# Designing a minibinder against an AcuB family protein

The target is an acetoin utilization AcuB family protein, or possibly one domain of it: MQIEEVMKRKVITVSPSTTIREARRLCQKHRIRHLPVVEGETLVGIISDRDLRDALPSVIHKEVEADDIYQHPVSSVMKKDVITIHPLDFIEEAALTLYTAKIGCLPVVSQGKLVGIVTESDILHSLVELMGVDRPSSYLKIEVDDTTGRLADVAQIIKECHVNISNVYVYPSKKKGKKNLSFRVETIDPRPIIERIEQHGFRVIWPEKLDVKHNAQEKTQQRMKAKEQNNDGSANL

The starting design is a 72-residue minibinder: MDEDKLLKLMVKMVNAAEENDLEDYDEGMDLALGGLVAIIMGEPEKLYKKIKKFNEKYPEEFPDAEEELKKV

## The site

The target offers a largely hydrophobic helical surface, including Y99, L124, L127, V128 and M131, with charged residues such as E120 and K102 alongside. Nearby strands carry Y139, K141, R184 and W206. The binder's acidic N-terminus meets these strands, while its first two helices lie against the helical surface.

All structures and binding effects described here come from computation, and none has been measured. Every swap is made in the binder, and each variant is compared with the parent, the best design up to that point.

## Helices 1 and 2 and the following loop

Claim: the variant with D4E and M10R, both in helix 1, is predicted to bind about as well as the parent. True or false?

Result: False; it is predicted to bind worse, and the starting design stays. In the parent, D4 forms a salt bridge with target R184 and M10 grazes target L124. The variant has no reliable pose. Arginine may be ill suited to this hydrophobic surface, but the two swaps cannot be judged separately.

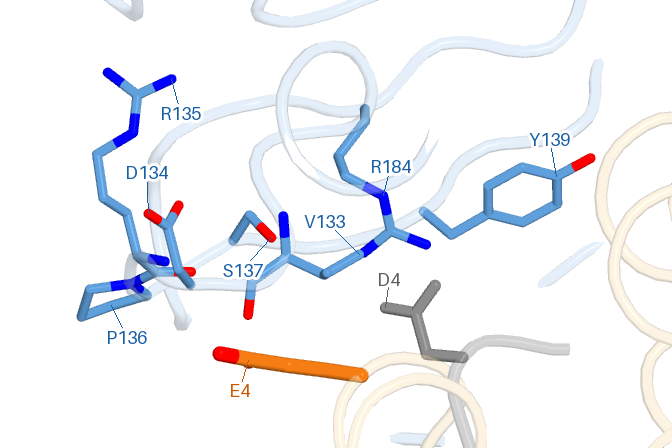
D4E near target Y139 and R184, with the old side chain gray, the new one orange and target residues blue, as in all close-ups. Only one of the repeated predictions is pictured each time, with dashes for its possible hydrogen bonds; the text goes by what most predictions agree on, which may be fewer bonds.

How would you characterise the impact of A32L, in helix 2, on the modelled bound state?

Result: It is stabilised, and A32L is carried forward. Alanine packs against target L124, yet the larger leucine only brushes it. New contacts appear elsewhere, between binder V14 and target H125 and between binder L33 and target L124. The benefit may therefore be indirect, through how the helices sit.

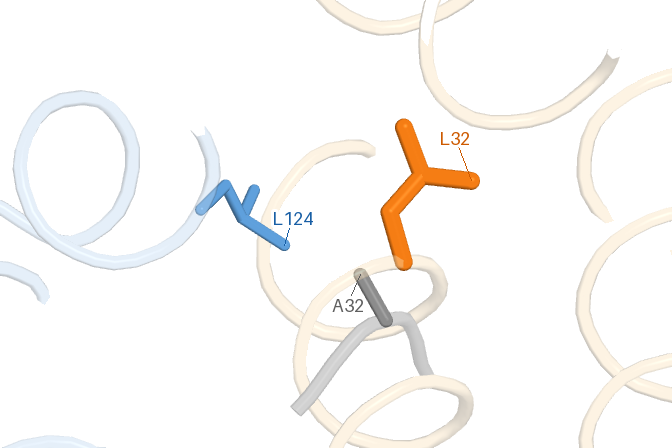
A32L beside target L124.

Is predicted binding impaired by G42L, in the loop after helix 2?

Result: Yes, severely, and the swap is dropped. G42 lies just within reach of target Y171, and with leucine the binder cannot be placed confidently. Glycine allows backbone angles that other residues resist, so leucine may distort the loop or simply lack room.

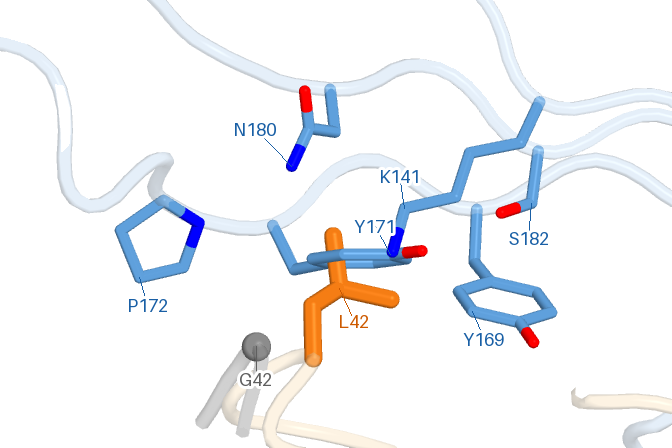
G42L laid onto the parent's pose, near target Y169, Y171 and P172.

## Along helix 2

Would L33M be a gain or a loss for predicted binding?

Result: A gain, and this variant becomes the parent. L33 contacts target A95, Y99, E120 and L124. Methionine keeps them all and adds target I123, while binder D30 forms a salt bridge with target K102. A slender, flexible chain plausibly fits this pocket better than a branched one.

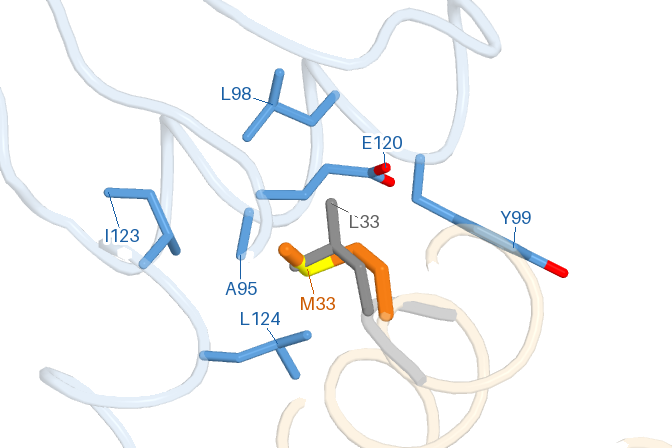
L33M among target A95, Y99, E120, I123 and L124.

Claim: the M29K variant and the parent bind about equally in the model. True or false?

Result: False; the variant is predicted to bind far worse and is discarded. M29 rests on target E120 and S121, whereas lysine yields no dependable pose. A positive charge near glutamate looks attractive, but this position may need nonpolar packing more than a charge partner.

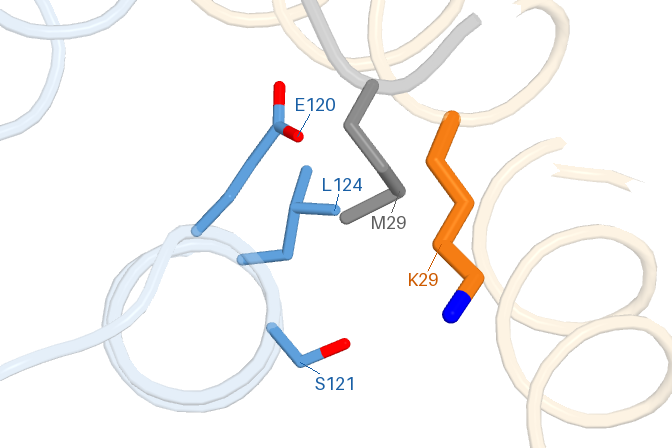
M29K beside target E120, S121 and L124.

What do I39V and I40M together, at the end of helix 2, do to the modelled bound state?

Result: They stabilise it, and both are kept. The two isoleucines make only glancing contacts. V39 still skims target M131, but M40 packs against target L127, and binder D4 picks up target V133. Some contacts disappear, including the salt bridge from binder D30 to target K102. Methionine's reach may help, though neither swap can take the credit alone.

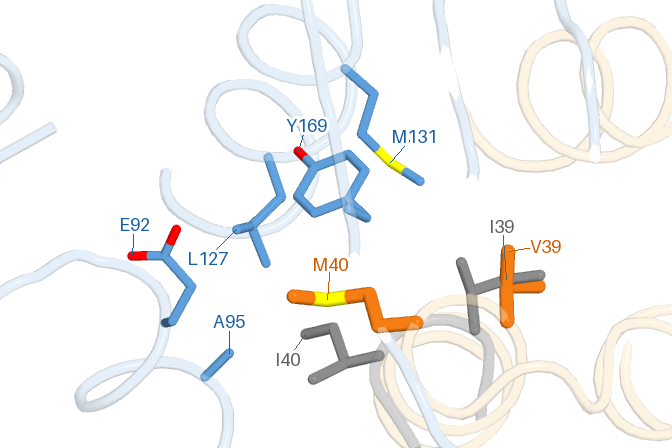
I39V and I40M near target E92, A95, L127 and M131.

## Around target M131 and Y99

Does M10F, in helix 1, impair predicted binding?

Result: Not at all; binding is predicted to improve, and F10 joins the parent. M10 packs on target L124, while the phenylalanine lies against target M131. Binder V11 gains target V133 and binder V14 gains target L124 and V128, although binder L7 loses its hold on target M131 and V133. Aromatic rings pair well with methionine, which may favor this arrangement.

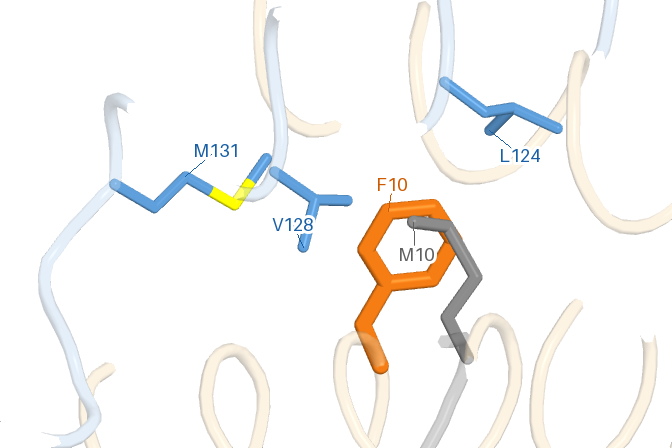
M10F near target L124, V128 and M131.

Would you expect a gain or a loss in binding from G34L, in helix 2?

Result: A large predicted loss, so glycine stays. G34 only just meets target Y99. Leucine packs against it, but the pose shifts, separating binder F10 from target M131 and binder D4 from target Y139. The added bulk probably wedges the helix out of place.

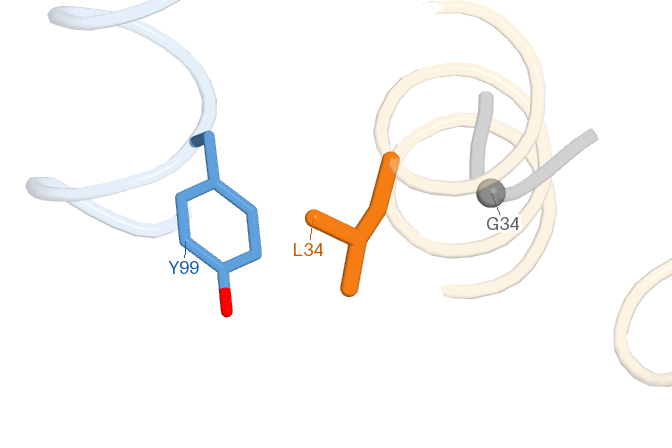
G34L beside target Y99.

Claim: the F10H variant is predicted to match the parent in binding. True or false?

Result: False; its predicted binding is far worse, and F10 remains. Histidine contacts target L124 in place of M131, and binder V11 and V14 lose target V133 and V128 respectively. This undoes much of the arrangement that came with phenylalanine. A ring alone seems insufficient, probably because the patch prefers a nonpolar side chain.

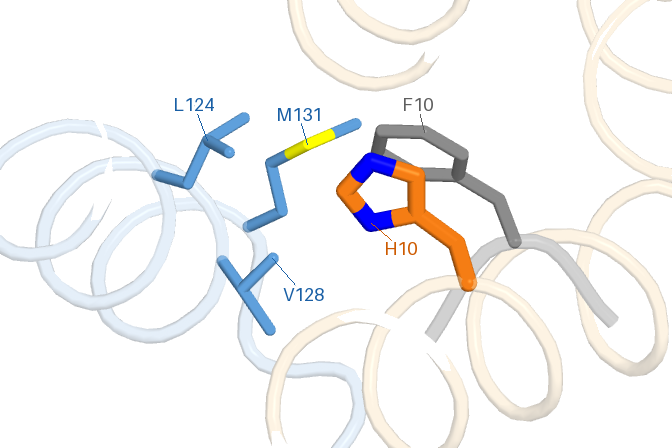
F10H near target L124, V128 and M131.

How does the modelled bound state respond to D30L, in helix 2?

Result: It is destabilised, and the parent stands. In the current parent's model, D30 again forms a salt bridge with target K102. Leucine gives this up to pack on target Y99. Although binder D24 gains a salt bridge with target R33, the result suggests that an acid near K102 is worth more than extra hydrophobic contact.

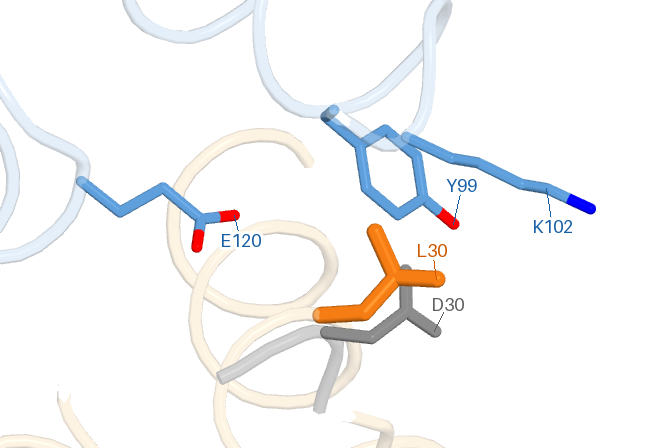
D30L among target Y99, K102 and E120.

Is predicted binding impaired by M33F?

Result: Yes, greatly, so methionine is retained. M33 now touches target A95, L98, Y99, E120 and L124, and phenylalanine touches all of these plus I123. The contacts alone do not explain the loss. Since methionine also outperforms leucine, the pocket may need flexibility, with a rigid ring fitting only under strain.

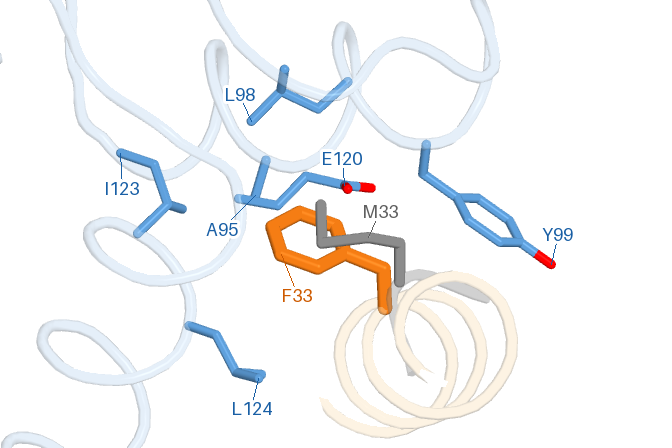
M33F among target A95, L98, Y99, E120, I123 and L124.

## Across the helical surface and out to the strands

Would E18R, in helix 1, be a gain or a loss for predicted binding?

Result: Neither one, and the parent is unchanged. Both glutamate and arginine pack against target H125 and hydrogen-bond to it. Histidine can donate or accept a hydrogen bond, which may explain why reversing the charge is tolerated.

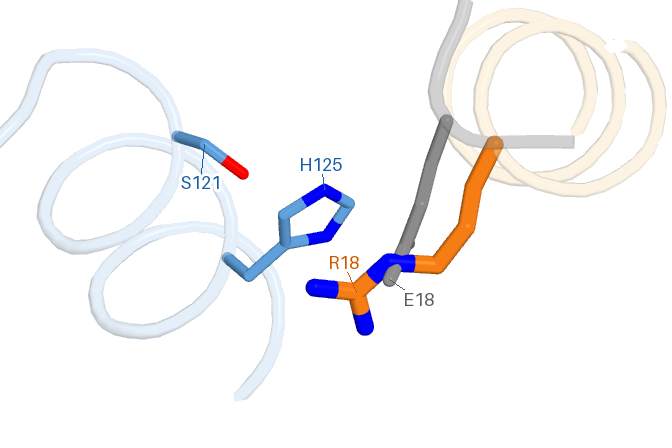
E18R near target S121 and H125.

Claim: the M29G variant and the parent have about equal predicted binding. True or false?

Result: False; the variant is predicted to bind worse and is set aside. M29 here packs on target E120 and L124, while glycine retains only a trace of contact with E120. Losing that packing probably matters, and glycine may also loosen the helix. Together with M29K, this points to a need for a sizeable nonpolar side chain.

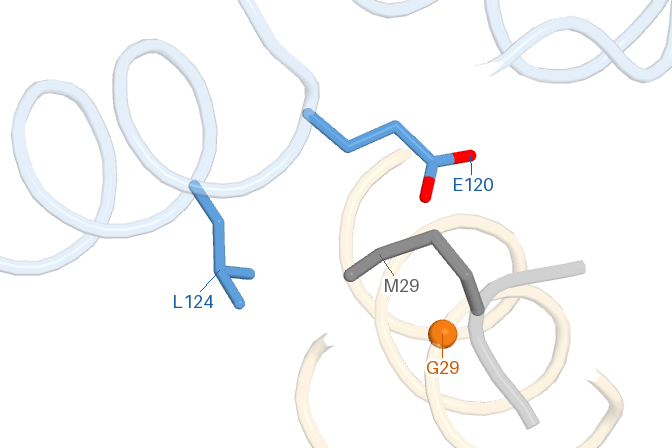
M29G near target E120 and L124.

How would you describe the effect of G34I on the modelled bound state?

Result: It is strongly destabilised, and the swap is rejected. Isoleucine presses on target Y99, which glycine scarcely reaches. Meanwhile binder M33 loses target L98 and Y99, and binder D30 loses its salt bridge with target K102. As with leucine, bulk here appears to disrupt more useful contacts.

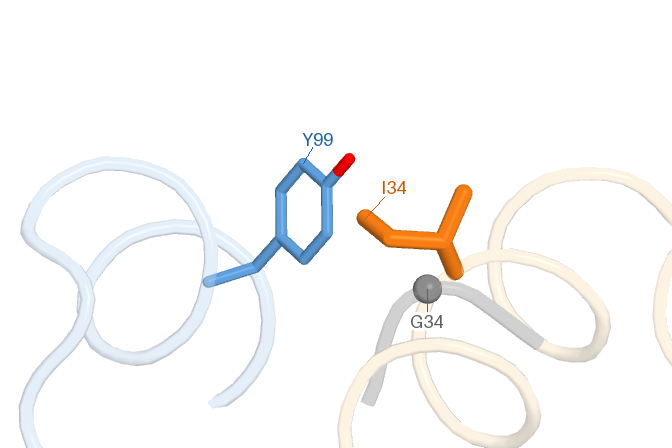
G34I beside target Y99.

Does V37I, in helix 2, impair predicted binding?

Result: No, predicted binding is preserved, and the parent keeps valine. V37 packs on target L96 and Y99, and isoleucine adds target A95. There seems to be room for one more carbon, but no clear reward for it.

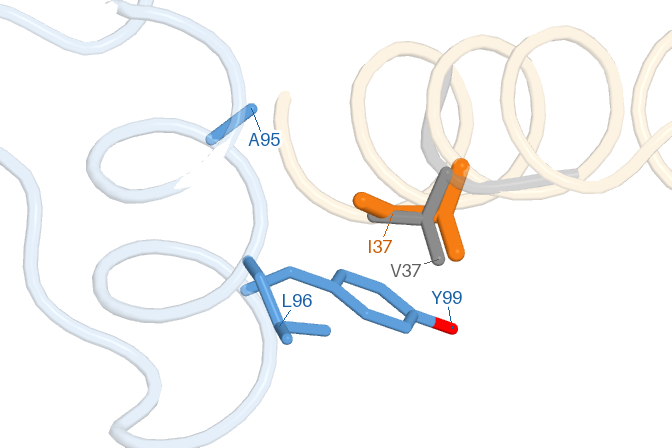
V37I against target A95, L96 and Y99.

Is L36Y, in helix 2, predicted to be a gain or a loss for binding?

Result: A large loss, so L36 stays. Leucine sits on target L124 and L127. Tyrosine keeps L127 and reaches target A95 and I123, but leaves L124, while binder F10 loses target M131. Its larger ring and polar hydroxyl probably fit poorly in this hydrophobic centre.

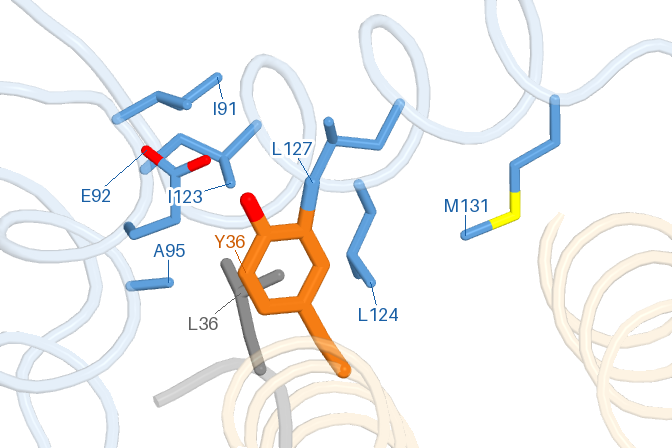
L36Y among target A95, I123, L124, L127 and M131.

Claim: with V11W, in helix 1, predicted binding is about equal to the parent's. True or false?

Result: False; it is worse, and valine is kept. Tryptophan retains valine's contacts with target V128 and V133 and extends to target D134, while binder Y25 loses target R33. That loss also occurs with E18R at no evident cost, so the contacts leave the outcome unexplained. The ring may simply be too bulky.

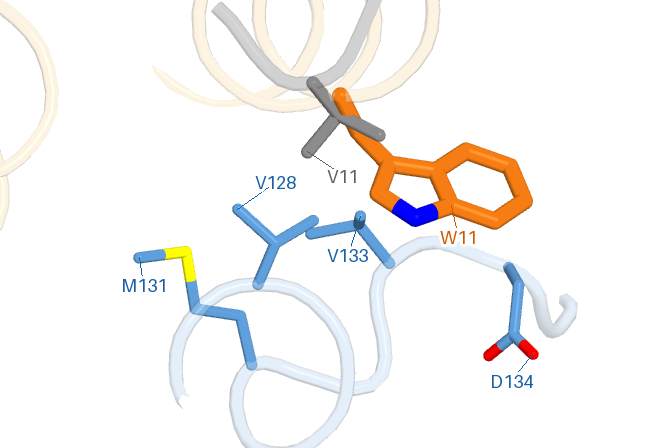
V11W near target V128, V133 and D134.

What is the combined impact of D4E and E18K on the modelled bound state?

Result: Its stability is essentially unaltered, and neither swap is adopted. E4 keeps the salt bridge with target R184 and packs on target W206 instead of Y139. K18 still touches target H125 but lacks the hydrogen bond. Tolerance of D4E here hints that M10R caused the earlier loss, although both the parent and the accompanying swap differ.

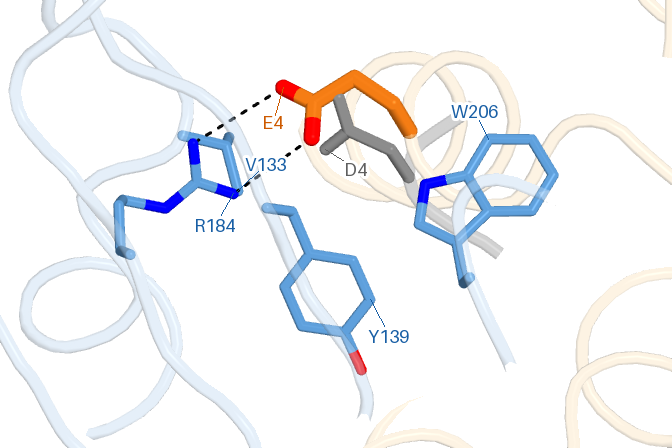
D4E near target Y139, R184 and W206.

## The whole interface

The best design carries M10F, A32L, L33M, I39V and I40M. It is predicted to bind far better than the starting design, and its interface is modelled with confidence.

Its sequence is: MDEDKLLKLFVKMVNAAEENDLEDYDEGMDLLMGGLVAVMMGEPEKLYKKIKKFNEKYPEEFPDAEEELKKV

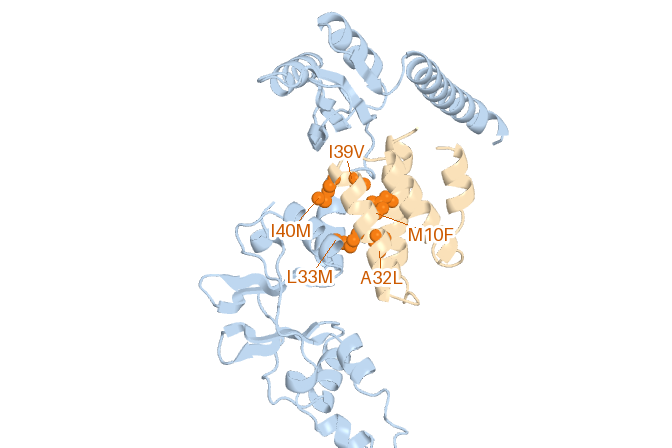
The final complex, with the target pale blue, the binder pale orange and side chains that differ from the start as orange spheres.

The predictions favor a closely fitted hydrophobic core. On binder helix 2, they favor methionine at 29 against target E120 and L124, flexible methionine at 33 beside target Y99, and leucine at 36 on target L124 and L127. Leucine at 32 helps, as does the V39 and M40 pair, and either valine or isoleucine suits 37. On helix 1, they favor phenylalanine at 10 against target M131, with compact valines at 11 and 14 covering target V133, V128 and L124.

Around that core, the models favor an acid at binder 30 for target K102. They also place acids at binder 3, 4 and 26 against target K141, R184 and R50, though those bridges are not tested by removal. Binder position 18 appears to accept a long side chain of either charge.

The predictions argue against replacing the binder's glycines at 34 and 42 with bulky residues, against the aromatic swaps tried at 11, 33 and 36, and against histidine at 10 or lysine or glycine at 29. On this target, an added contact seems to help only when the surrounding fit can accommodate it.